# Nanobody mutations against dephospho-CoA kinase

The target is dephospho-CoA kinase from Erysipelotrichaceae.

Target sequence: MSDKKVIGLTGTMGSGKSTVRKLLSDRLAAIDCDELSARLLEPGNKGYESLKEAGMLYVDPNGFQDKQKTAELVFSNPKYKKQYERILHPLILEEMDEWANRQTEDCVIEVPLLFELNLQDRFDETWTVTASEPVALARTKQNRHIDIEQQLARRKHQMPDSLKIELADRVITNDGSLNDLKAQLDVLLEKLHS

Starting nanobody, numbered sequentially rather than by an antibody scheme: QVQLQESGGGLVQAGGSLTLSCAVSGLTFRILAVGWFRQAPGKEREFVAAIIWRRGKTYYTDSVKGRFTISRDNAKNTVFLQMNSLKPEDTAVYYCAADLYNIRSILKDGDEVSYWGQGTQVTVSS

Folding the sequences together gives this model.
Amino acid sequence: MSDKKVIGLTGTMGSGKSTVRKLLSDRLAAIDCDELSARLLEPGNKGYESLKEAGMLYVDPNGFQDKQKTAELVFSNPKYKKQYERILHPLILEEMDEWANRQTEDCVIEVPLLFELNLQDRFDETWTVTASEPVALARTKQNRHIDIEQQLARRKHQMPDSLKIELADRVITNDGSLNDLKAQLDVLLEKLHS
Amino acid sequence: QVQLQESGGGLVQAGGSLTLSCAVSGLTFRILAVGWFRQAPGKEREFVAAIIWRRGKTYYTDSVKGRFTISRDNAKNTVFLQMNSLKPEDTAVYYCAADLYNIRSILKDGDEVSYWGQGTQVTVSS
């Protein structure tokens, strides 16, 4: 293993972890774990073919995975969810490791459920983005009344920020301005190389 | 494909020390953890120590705590087991093991471990 660092970036919904990843992408390689999953699920790739071989692939008229139907099955059918995850999780972990291995410098992978899935040991450092609940709810879309209630319910299924702060190696607080956020990242990047 | 090659075994008197090495090669970027196991004649293989590949966190079985130290040399892709204050009951074949997915496989006495080395003999004379 080289002297480069592979950073796992996480945070609760509405914390702004995507904003942090995008700011970091100006300085180091950064990717979203969901993007890696999407690549695996393109026709001909390992995820797509593994699901097809297991009889678990549903396709749209163009031959791509039907993401809506798959999401509905994962949500509503525990047996499907368990088998889906059993097939996909090892492949996603392999893709993360291979992506990180291809980087010659420090890199970041955004992983929404990093601590919930006990993935911290796969990274050199883990960083969590936090925001207060009023700030987090305001940043998730405010446009639907049922969305606000659903978003609060989803937030309750993730680990609370207090636990993520305790588990993570570094904490990024996203309650202020974009410049405040950039200043925090400058400090963290300096410590990464010191 | 990950390959594991142990070395450093041998004969030592009680109270002595040995350092075992496990050279790790192949697709090492996929490794989650590396551990050491041992098997004495007529006994089941048992967990000794493990290290998380990237983070360096270590685990030990109770009987070796304070006497054995596991470490990793990142530059050489090598894991070491420093064994001090050796006792006759430490006599065994020592195996290096690597797991790609779950530290629990290593901590459960090697159940579902991804890769094994061939073993190196450690003999502690009284």
């Amino acid at each position: 293993m080289s002297d480069k660092k592979v950073i796992g970036l996480t945070g609760t919904m509405g914390s702004g972890k995507s904003t942090v990843r995008k700011l970091l992408s100006d300085r180091l390689a950064a990717i979203d774990c969901d993007e890696l999953s999407a690549r695996l699920l393109e026709p001909g790739n390992k995820g797509y073919e593994s699901l097809k071989e297991a009889g678990m692939l549903y396709v749209d008229p163009n031959g791509f995975q039907d993401k809506q139907k798959t999401a509905e099955l994962v949500f509503s059918n525990p047996k499907y969810k368990k088998q889906y995850e059993r097939i996909l999780h090892p492949l996603i972990l392999e893709e993360m490791d291979e992506w990180a291995n291809r980087q010659t410098e420090d890199c970041v992978i955004e992983v929404p459920l990093l601590f919930e899935l006990n993935l911290q040991d796969r990274f050199d450092e883990t960083w969590t983005v936090t925001a207060s609940e009023p700030v987090a709810l305001a940043r998730t879309k405010q446009n639907r009344h049922i969305d606000i209630e659903q978003q609060l319910a989803r937030r309750k299924h993730q680990m609370p920020d207090s636990l993520k702060i305790e588990l993570a190696d570094r904490v990024i607080t996203n309650d202020g301005s974009l410049n405040d956020l950039k200043a925090q990242l400058d400090v963290l990047l300096e410590k990464l190389h010191s | 494909q990950v390959q594991l090659q142990e070395s450093g075994g041998g004969l030592v008197q009680a109270g002595g020390s040995l350092t075992l090495s496990c050279a790790v090669s192949g697709l090492t970027f996929r490794i989650l953890a590396v551990g050491w196991f041992r098997q004495a004649p007529g006994k089941e293989r048992e967990f000794v120590a493990a290290i998380i590949w990237r983070r360096g966190k270590t685990y030990y079985t109770d009987s070796v705590k304070g006497r054995f130290t596991i470490s990793r040399d990142n530059a050489k892709n090598t894991v070491f087991l420093q064994m001090n204050s050796l006792k006759p009951e430490d006599t065994a074949v020592y195996y290096c093991a690597a797991d790609l997915y779950n530290i629990r496989s290593i901590l459960k006495d090697g159940d579902e471990v991804s890769y094994w080395g061939q073993g190196t003999q450690v003999t502690v004379s009284s």

All structures and outcomes here are computed predictions, with nothing measured in a lab.

## Step 1: K57Y

Q: What does K57Y, in CDR2, do to the starting design?

A: Predicted affinity decreases, so the start remains the reference, meaning the best design so far. The binder's Lys57 has no steady contact with the target, yet the tyrosine variant cannot be placed with confidence. The contacts do not explain this loss.

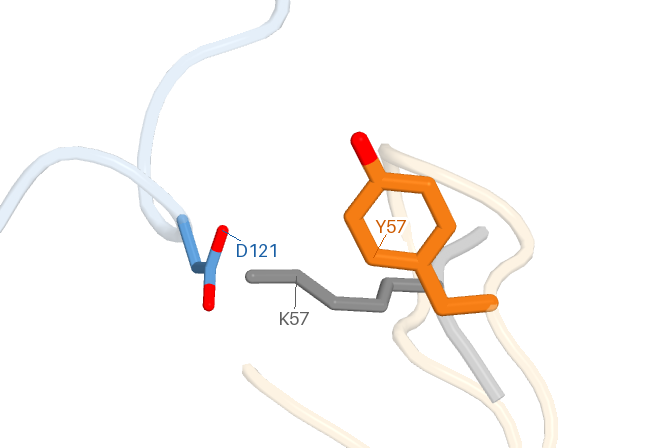
K57Y near target Asp121, with the old side chain in gray, the new one in orange and target residues in blue. Throughout, dashed lines are the polar contacts of just the one model drawn; only those that persist from model to model count as bonds in the text.

## Step 2: Y101A

Q: How does Y101A, in CDR3, compare with the reference?

A: The modelled interaction gets much weaker, and the mutation is dropped. The binder's Tyr101 hydrogen-bonds to target Glu94, whereas alanine leaves no reliable pose. Both the hydroxyl and the ring are removed, so either could be what is missed.

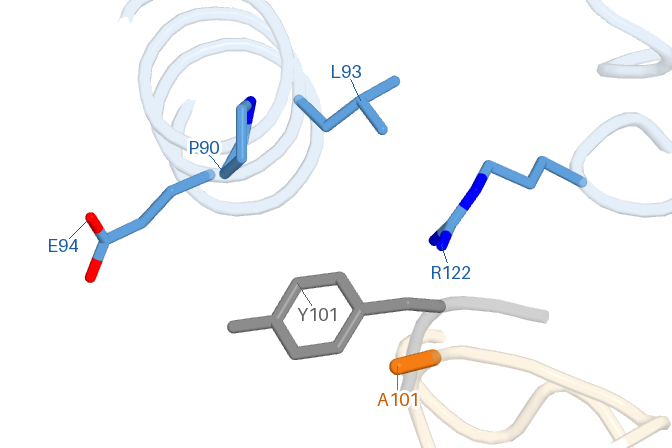
Y101A with target Pro90, Leu93, Glu94 and Arg122.

## Step 3: R30K

Q: What follows from R30K in CDR1?

A: It is computed to be unfavorable and is not kept. The binder's Arg30 rests against target Glu94 and forms a salt bridge with it, while the lysine variant docks uncertainly. Since the charge is preserved, arginine's reach or its broad hydrogen-bonding group probably matters too.

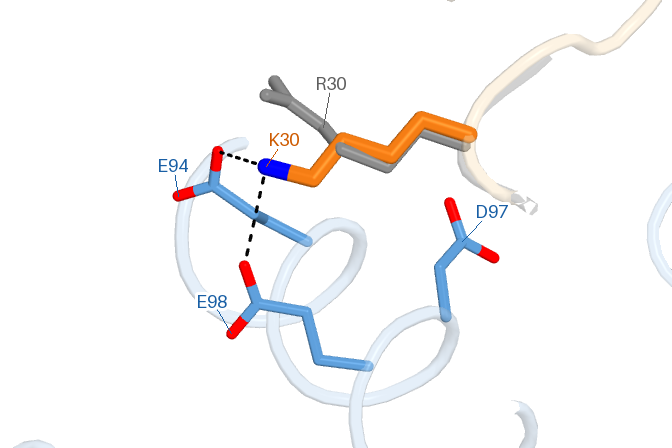
R30K with target Glu94, Asp97 and Glu98.

## Step 4: L32V

Q: How does the design respond to L32V in CDR1?

A: Predicted affinity increases greatly, and this variant becomes the reference. Leucine packs against target Asp121, while valine meets both Asp121 and Arg122. The shorter side chain may let the loop sit closer. The gain comes even though binder Tyr101 loses its hydrogen bond to target Glu94.

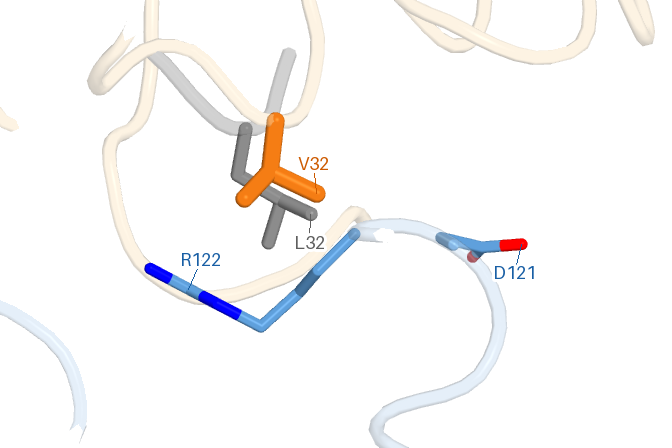
L32V with target Asp121 and Arg122.

## Step 5: F29I + I52V + R55G + L100M

Q: What is the effect of F29I + I52V + R55G + L100M, spanning all three CDRs?

A: The set is computed to be strongly unfavorable and is discarded. In the reference, binder Phe29 lies on target Asp97, Glu98 and Asn101, and binder Ile52 and Arg55 both pack on target Asp121. Binder Leu100 hydrogen-bonds through its backbone to target Arg122. No dependable pose survives these changes, and the loss cannot be assigned to any one of them.

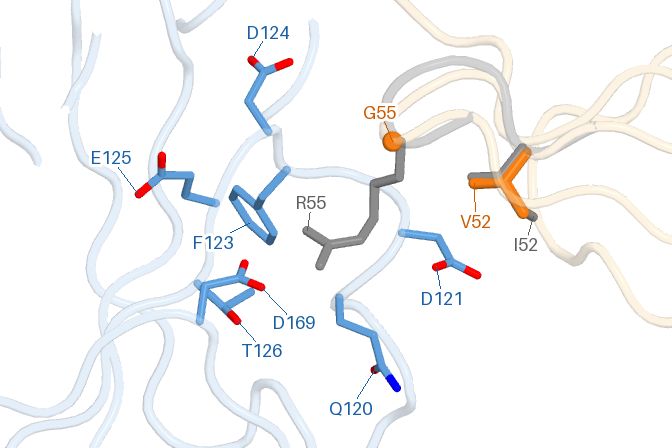
R55G and I52V, overlaid on the reference pose, near target Asp121, Phe123, Asp124 and Asp169.

## Step 6: F29G

Q: What happens with F29G in CDR1?

A: Predicted affinity decreases sharply, leaving the reference unchanged. The ring of binder Phe29 covers target Asp97, Glu98 and Asn101 on a helix. Glycine offers no side chain and makes the loop more flexible, which may be why the binder's position becomes uncertain.

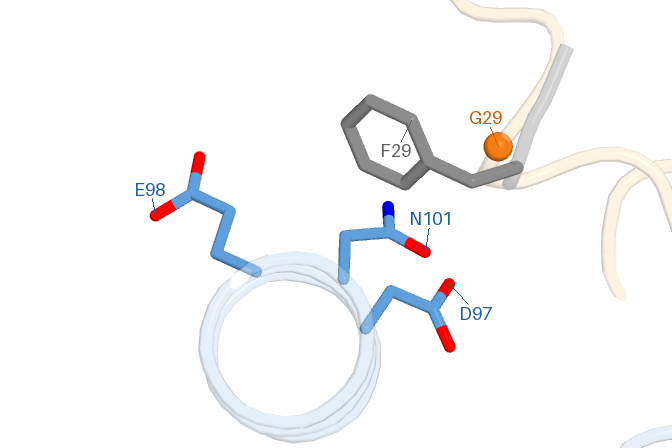
F29G with target Asp97, Glu98 and Asn101.

## Step 7: R55N

Q: How does R55N, in CDR2, fare?

A: The modelled interaction gets far weaker, so arginine stays. Besides packing on target Asp121, binder Arg55 hydrogen-bonds to the backbone of target Phe123 and Asp124 and forms a salt bridge with target Asp169. Asparagine yields no convincing complex, probably because it is too short to span these partners and has no charge.

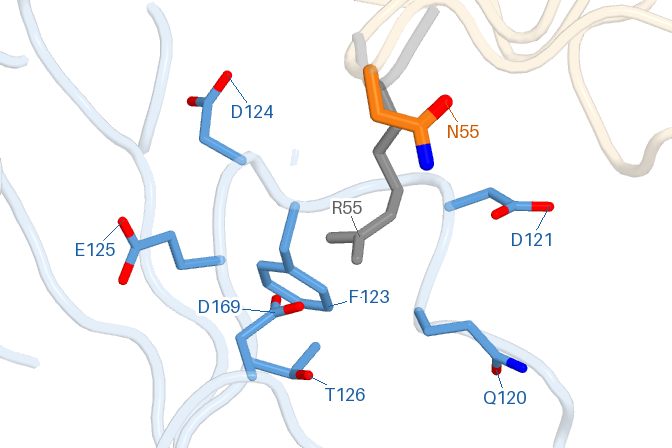
R55N, overlaid on the reference pose, near target Asp121, Phe123, Asp124 and Asp169.

## Step 8: F29T + R54P + R55H + L100F

Q: Where does F29T + R54P + R55H + L100F leave the design?

A: Predicted affinity decreases greatly, and none of these mutations is carried forward. The variant, which has no reliable pose, gives up the binder's Phe29 ring and both CDR2 arginines, which form salt bridges with target Asp124 and Asp169. It also enlarges binder residue 100, whose backbone bonds to target Arg122. Any of these changes could contribute.

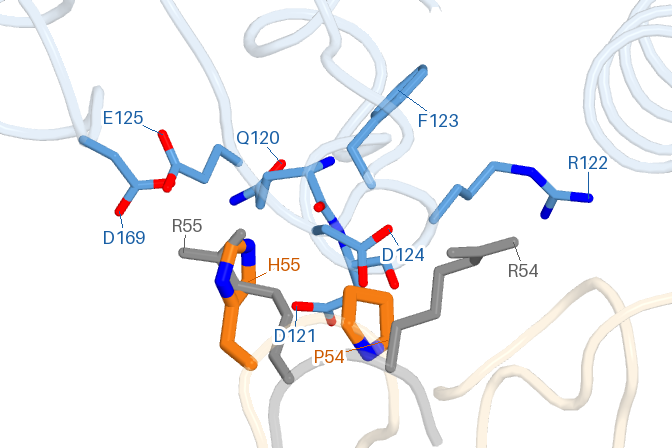
R55H and R54P, overlaid on the reference pose, near target Arg122, Phe123, Asp124 and Asp169.

## Step 9: R104T

Q: What does R104T do in CDR3?

A: Predicted affinity is essentially unchanged, and the reference stands. Arginine and threonine alike only graze target Asn118, suggesting that the binder's Arg104 adds little to the interface.

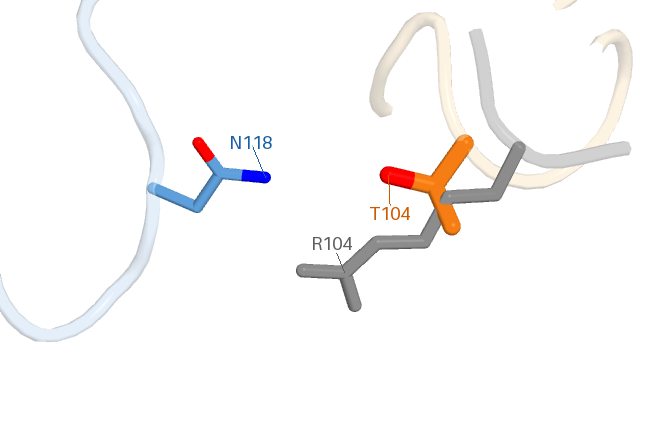
R104T with target Asn118.

## Step 10: F29R

Q: What is the result of F29R in CDR1?

A: The mutation is computed to be highly unfavorable and is set aside. Arginine might seem suited to target Asp97 and Glu98, the acidic residues that binder Phe29 covers, but no trustworthy pose emerges. Taken with the glycine result, this suggests that the site prefers a broad, flat packing surface, which charge does not replace.

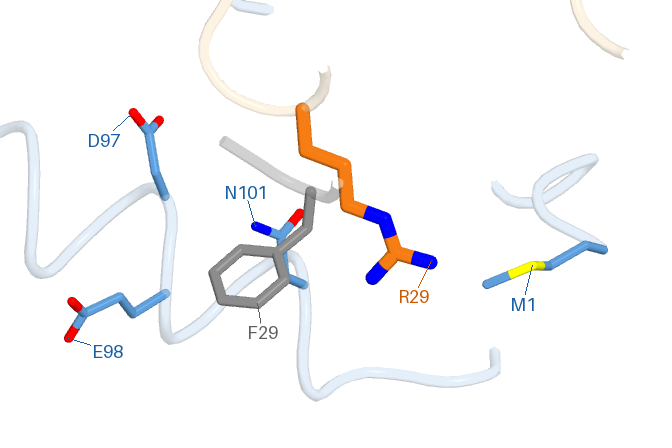
F29R with target Met1, Asp97, Glu98 and Asn101.

## Step 11: R30Y + V32I + R55E + R104Y

Q: How does R30Y + V32I + R55E + R104Y compare with the reference?

A: The modelled interaction gets much weaker, and the set is dropped. The variant cannot be confidently docked. It removes binder Arg30, now paired with target Asp97, adds bulk against target Asp121 and Arg122, and puts a ring near target Asn118. R55E also places a negative charge where arginine paired with target Asp169. Repulsion is plausible, but these effects cannot be separated here.

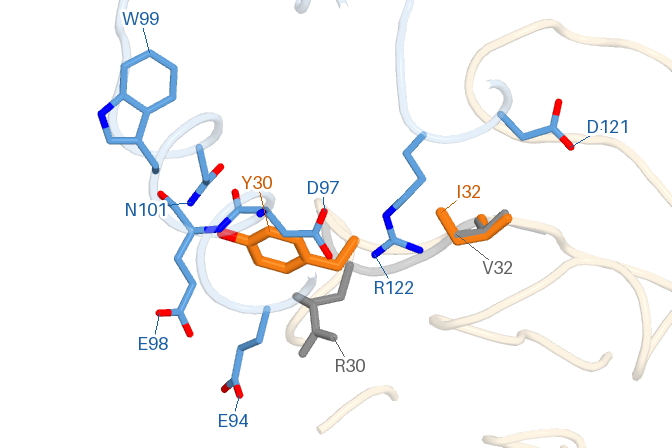
R30Y and V32I, overlaid on the reference pose, near target Glu94, Asp97, Asp121 and Arg122.

## Step 12: R30Y

Q: What does R30Y do on its own?

A: Predicted affinity decreases steeply, so the reference holds. Binder Arg30 packs on target Glu94 and Asp97 and forms a salt bridge with the latter, despite the like charge of target Arg122 nearby. Tyrosine cannot form that bridge, and the pose becomes doubtful. With lysine also unfavorable earlier, the site seems to want arginine's shape as well as its charge.

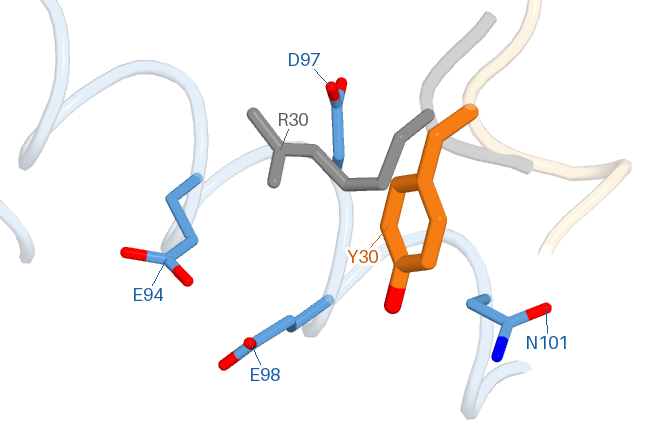
R30Y with target Glu94, Asp97, Glu98 and Asn101.

## Step 13: I52P

Q: What comes of I52P in CDR2?

A: It is computed to be very unfavorable and is not retained. Binder Ile52 packs against target Asp121, while proline gives no clear placement. Proline may lose that packing or distort the backbone leading to the binder's Arg54 and Arg55.

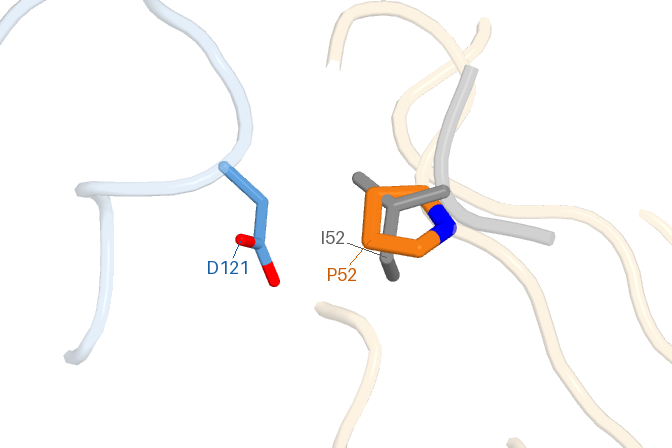
I52P with target Asp121.

## Step 14: R104E

Q: How does the design respond to R104E in CDR3?

A: The modelled interaction gets stronger, making this variant the new reference. Like arginine, glutamate only brushes target Asn118, so the contacts do not account for the gain. Because threonine made no real difference, removing the positive charge is probably not the whole explanation.

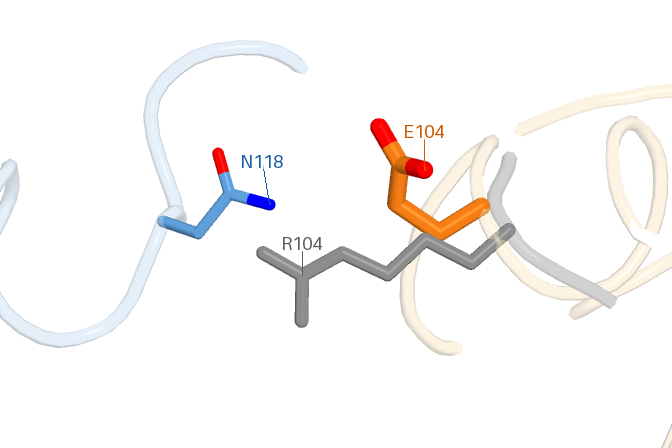
R104E with target Asn118.

## Step 15: R54S

Q: What is the effect of R54S in CDR2?

A: Predicted affinity decreases by a wide margin, and arginine stays. Binder Arg54 packs on target Val6 and Phe123, hydrogen-bonds to the backbone of target Arg122 and forms a salt bridge with target Asp124. Small, neutral serine is unlikely to cover these roles, and its variant has no well-defined pose.

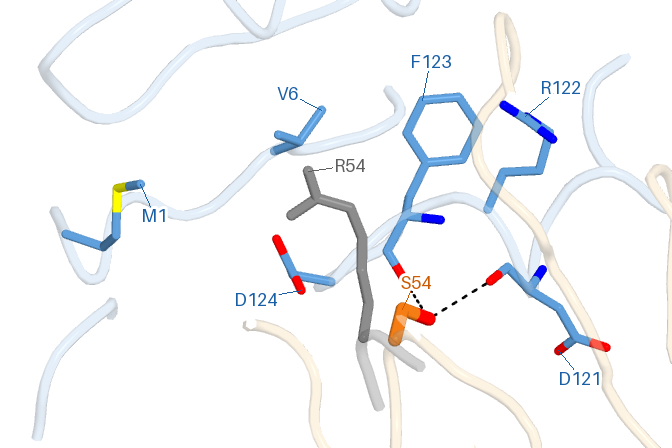
R54S with target Val6, Arg122, Phe123 and Asp124.

## Step 16: N102F + S105R + D109N + G110P

Q: What happens with N102F + S105R + D109N + G110P, all in CDR3?

A: The combination is computed to be favorable and becomes the reference. Binder Phe102 packs against target Asn118, which the asparagine hardly reached, and binder Glu104 gains a hydrogen bond to the same residue. Binder positions 105, 109 and 110 have no steady target contact before or after. A closer fit around Asn118 may explain the gain, but no single mutation can be credited.

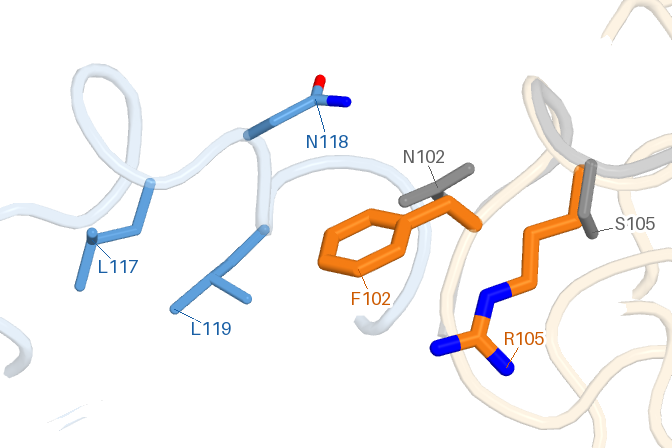
N102F and S105R with target Leu117, Asn118 and Leu119.

## The resulting design

The best design carries L32V + N102F + R104E + S105R + D109N + G110P. Its predicted affinity is far higher than the start's, and its interface is modelled with confidence.

Final sequence: QVQLQESGGGLVQAGGSLTLSCAVSGLTFRIVAVGWFRQAPGKEREFVAAIIWRRGKTYYTDSVKGRFTISRDNAKNTVFLQMNSLKPEDTAVYYCAADLYFIERILKNPDEVSYWGQGTQVTVSS

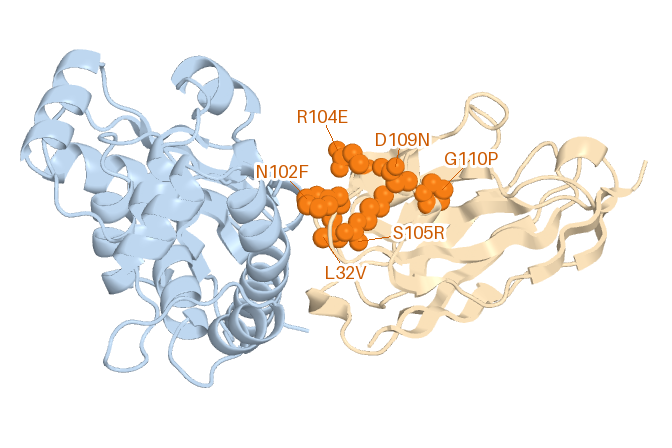
The whole final complex, with the target in pale blue, the binder in pale orange and side chains that differ from the start as orange spheres.

## What this target wants from a binder

The predictions favor arginine at binder positions 30, 54 and 55, paired with target Asp97, Asp124 and Asp169 respectively. The two in CDR2 also hydrogen-bond to the target's backbone.

For packing, they favor phenylalanine at binder position 29 against the target's helix, and compact valine at 32 with isoleucine at 52 against target Asp121. Binder Leu100 supplies a backbone hydrogen bond to target Arg122, though its side chain is never tested alone. Tyrosine is preferred to alanine at binder position 101, where it ends up packing on target Pro90 and Leu93. Near target Asn118, glutamate is favored at binder position 104, as is phenylalanine at 102 within its group of mutations.

The predictions argue against replacing the three arginines, even with lysine at 30. They also disfavor glycine or arginine at 29, proline at 52 and tyrosine at 57. Although this face of the target is acidic, they favor positive charge where it fits a specific partner, and not simply wherever an acid is near.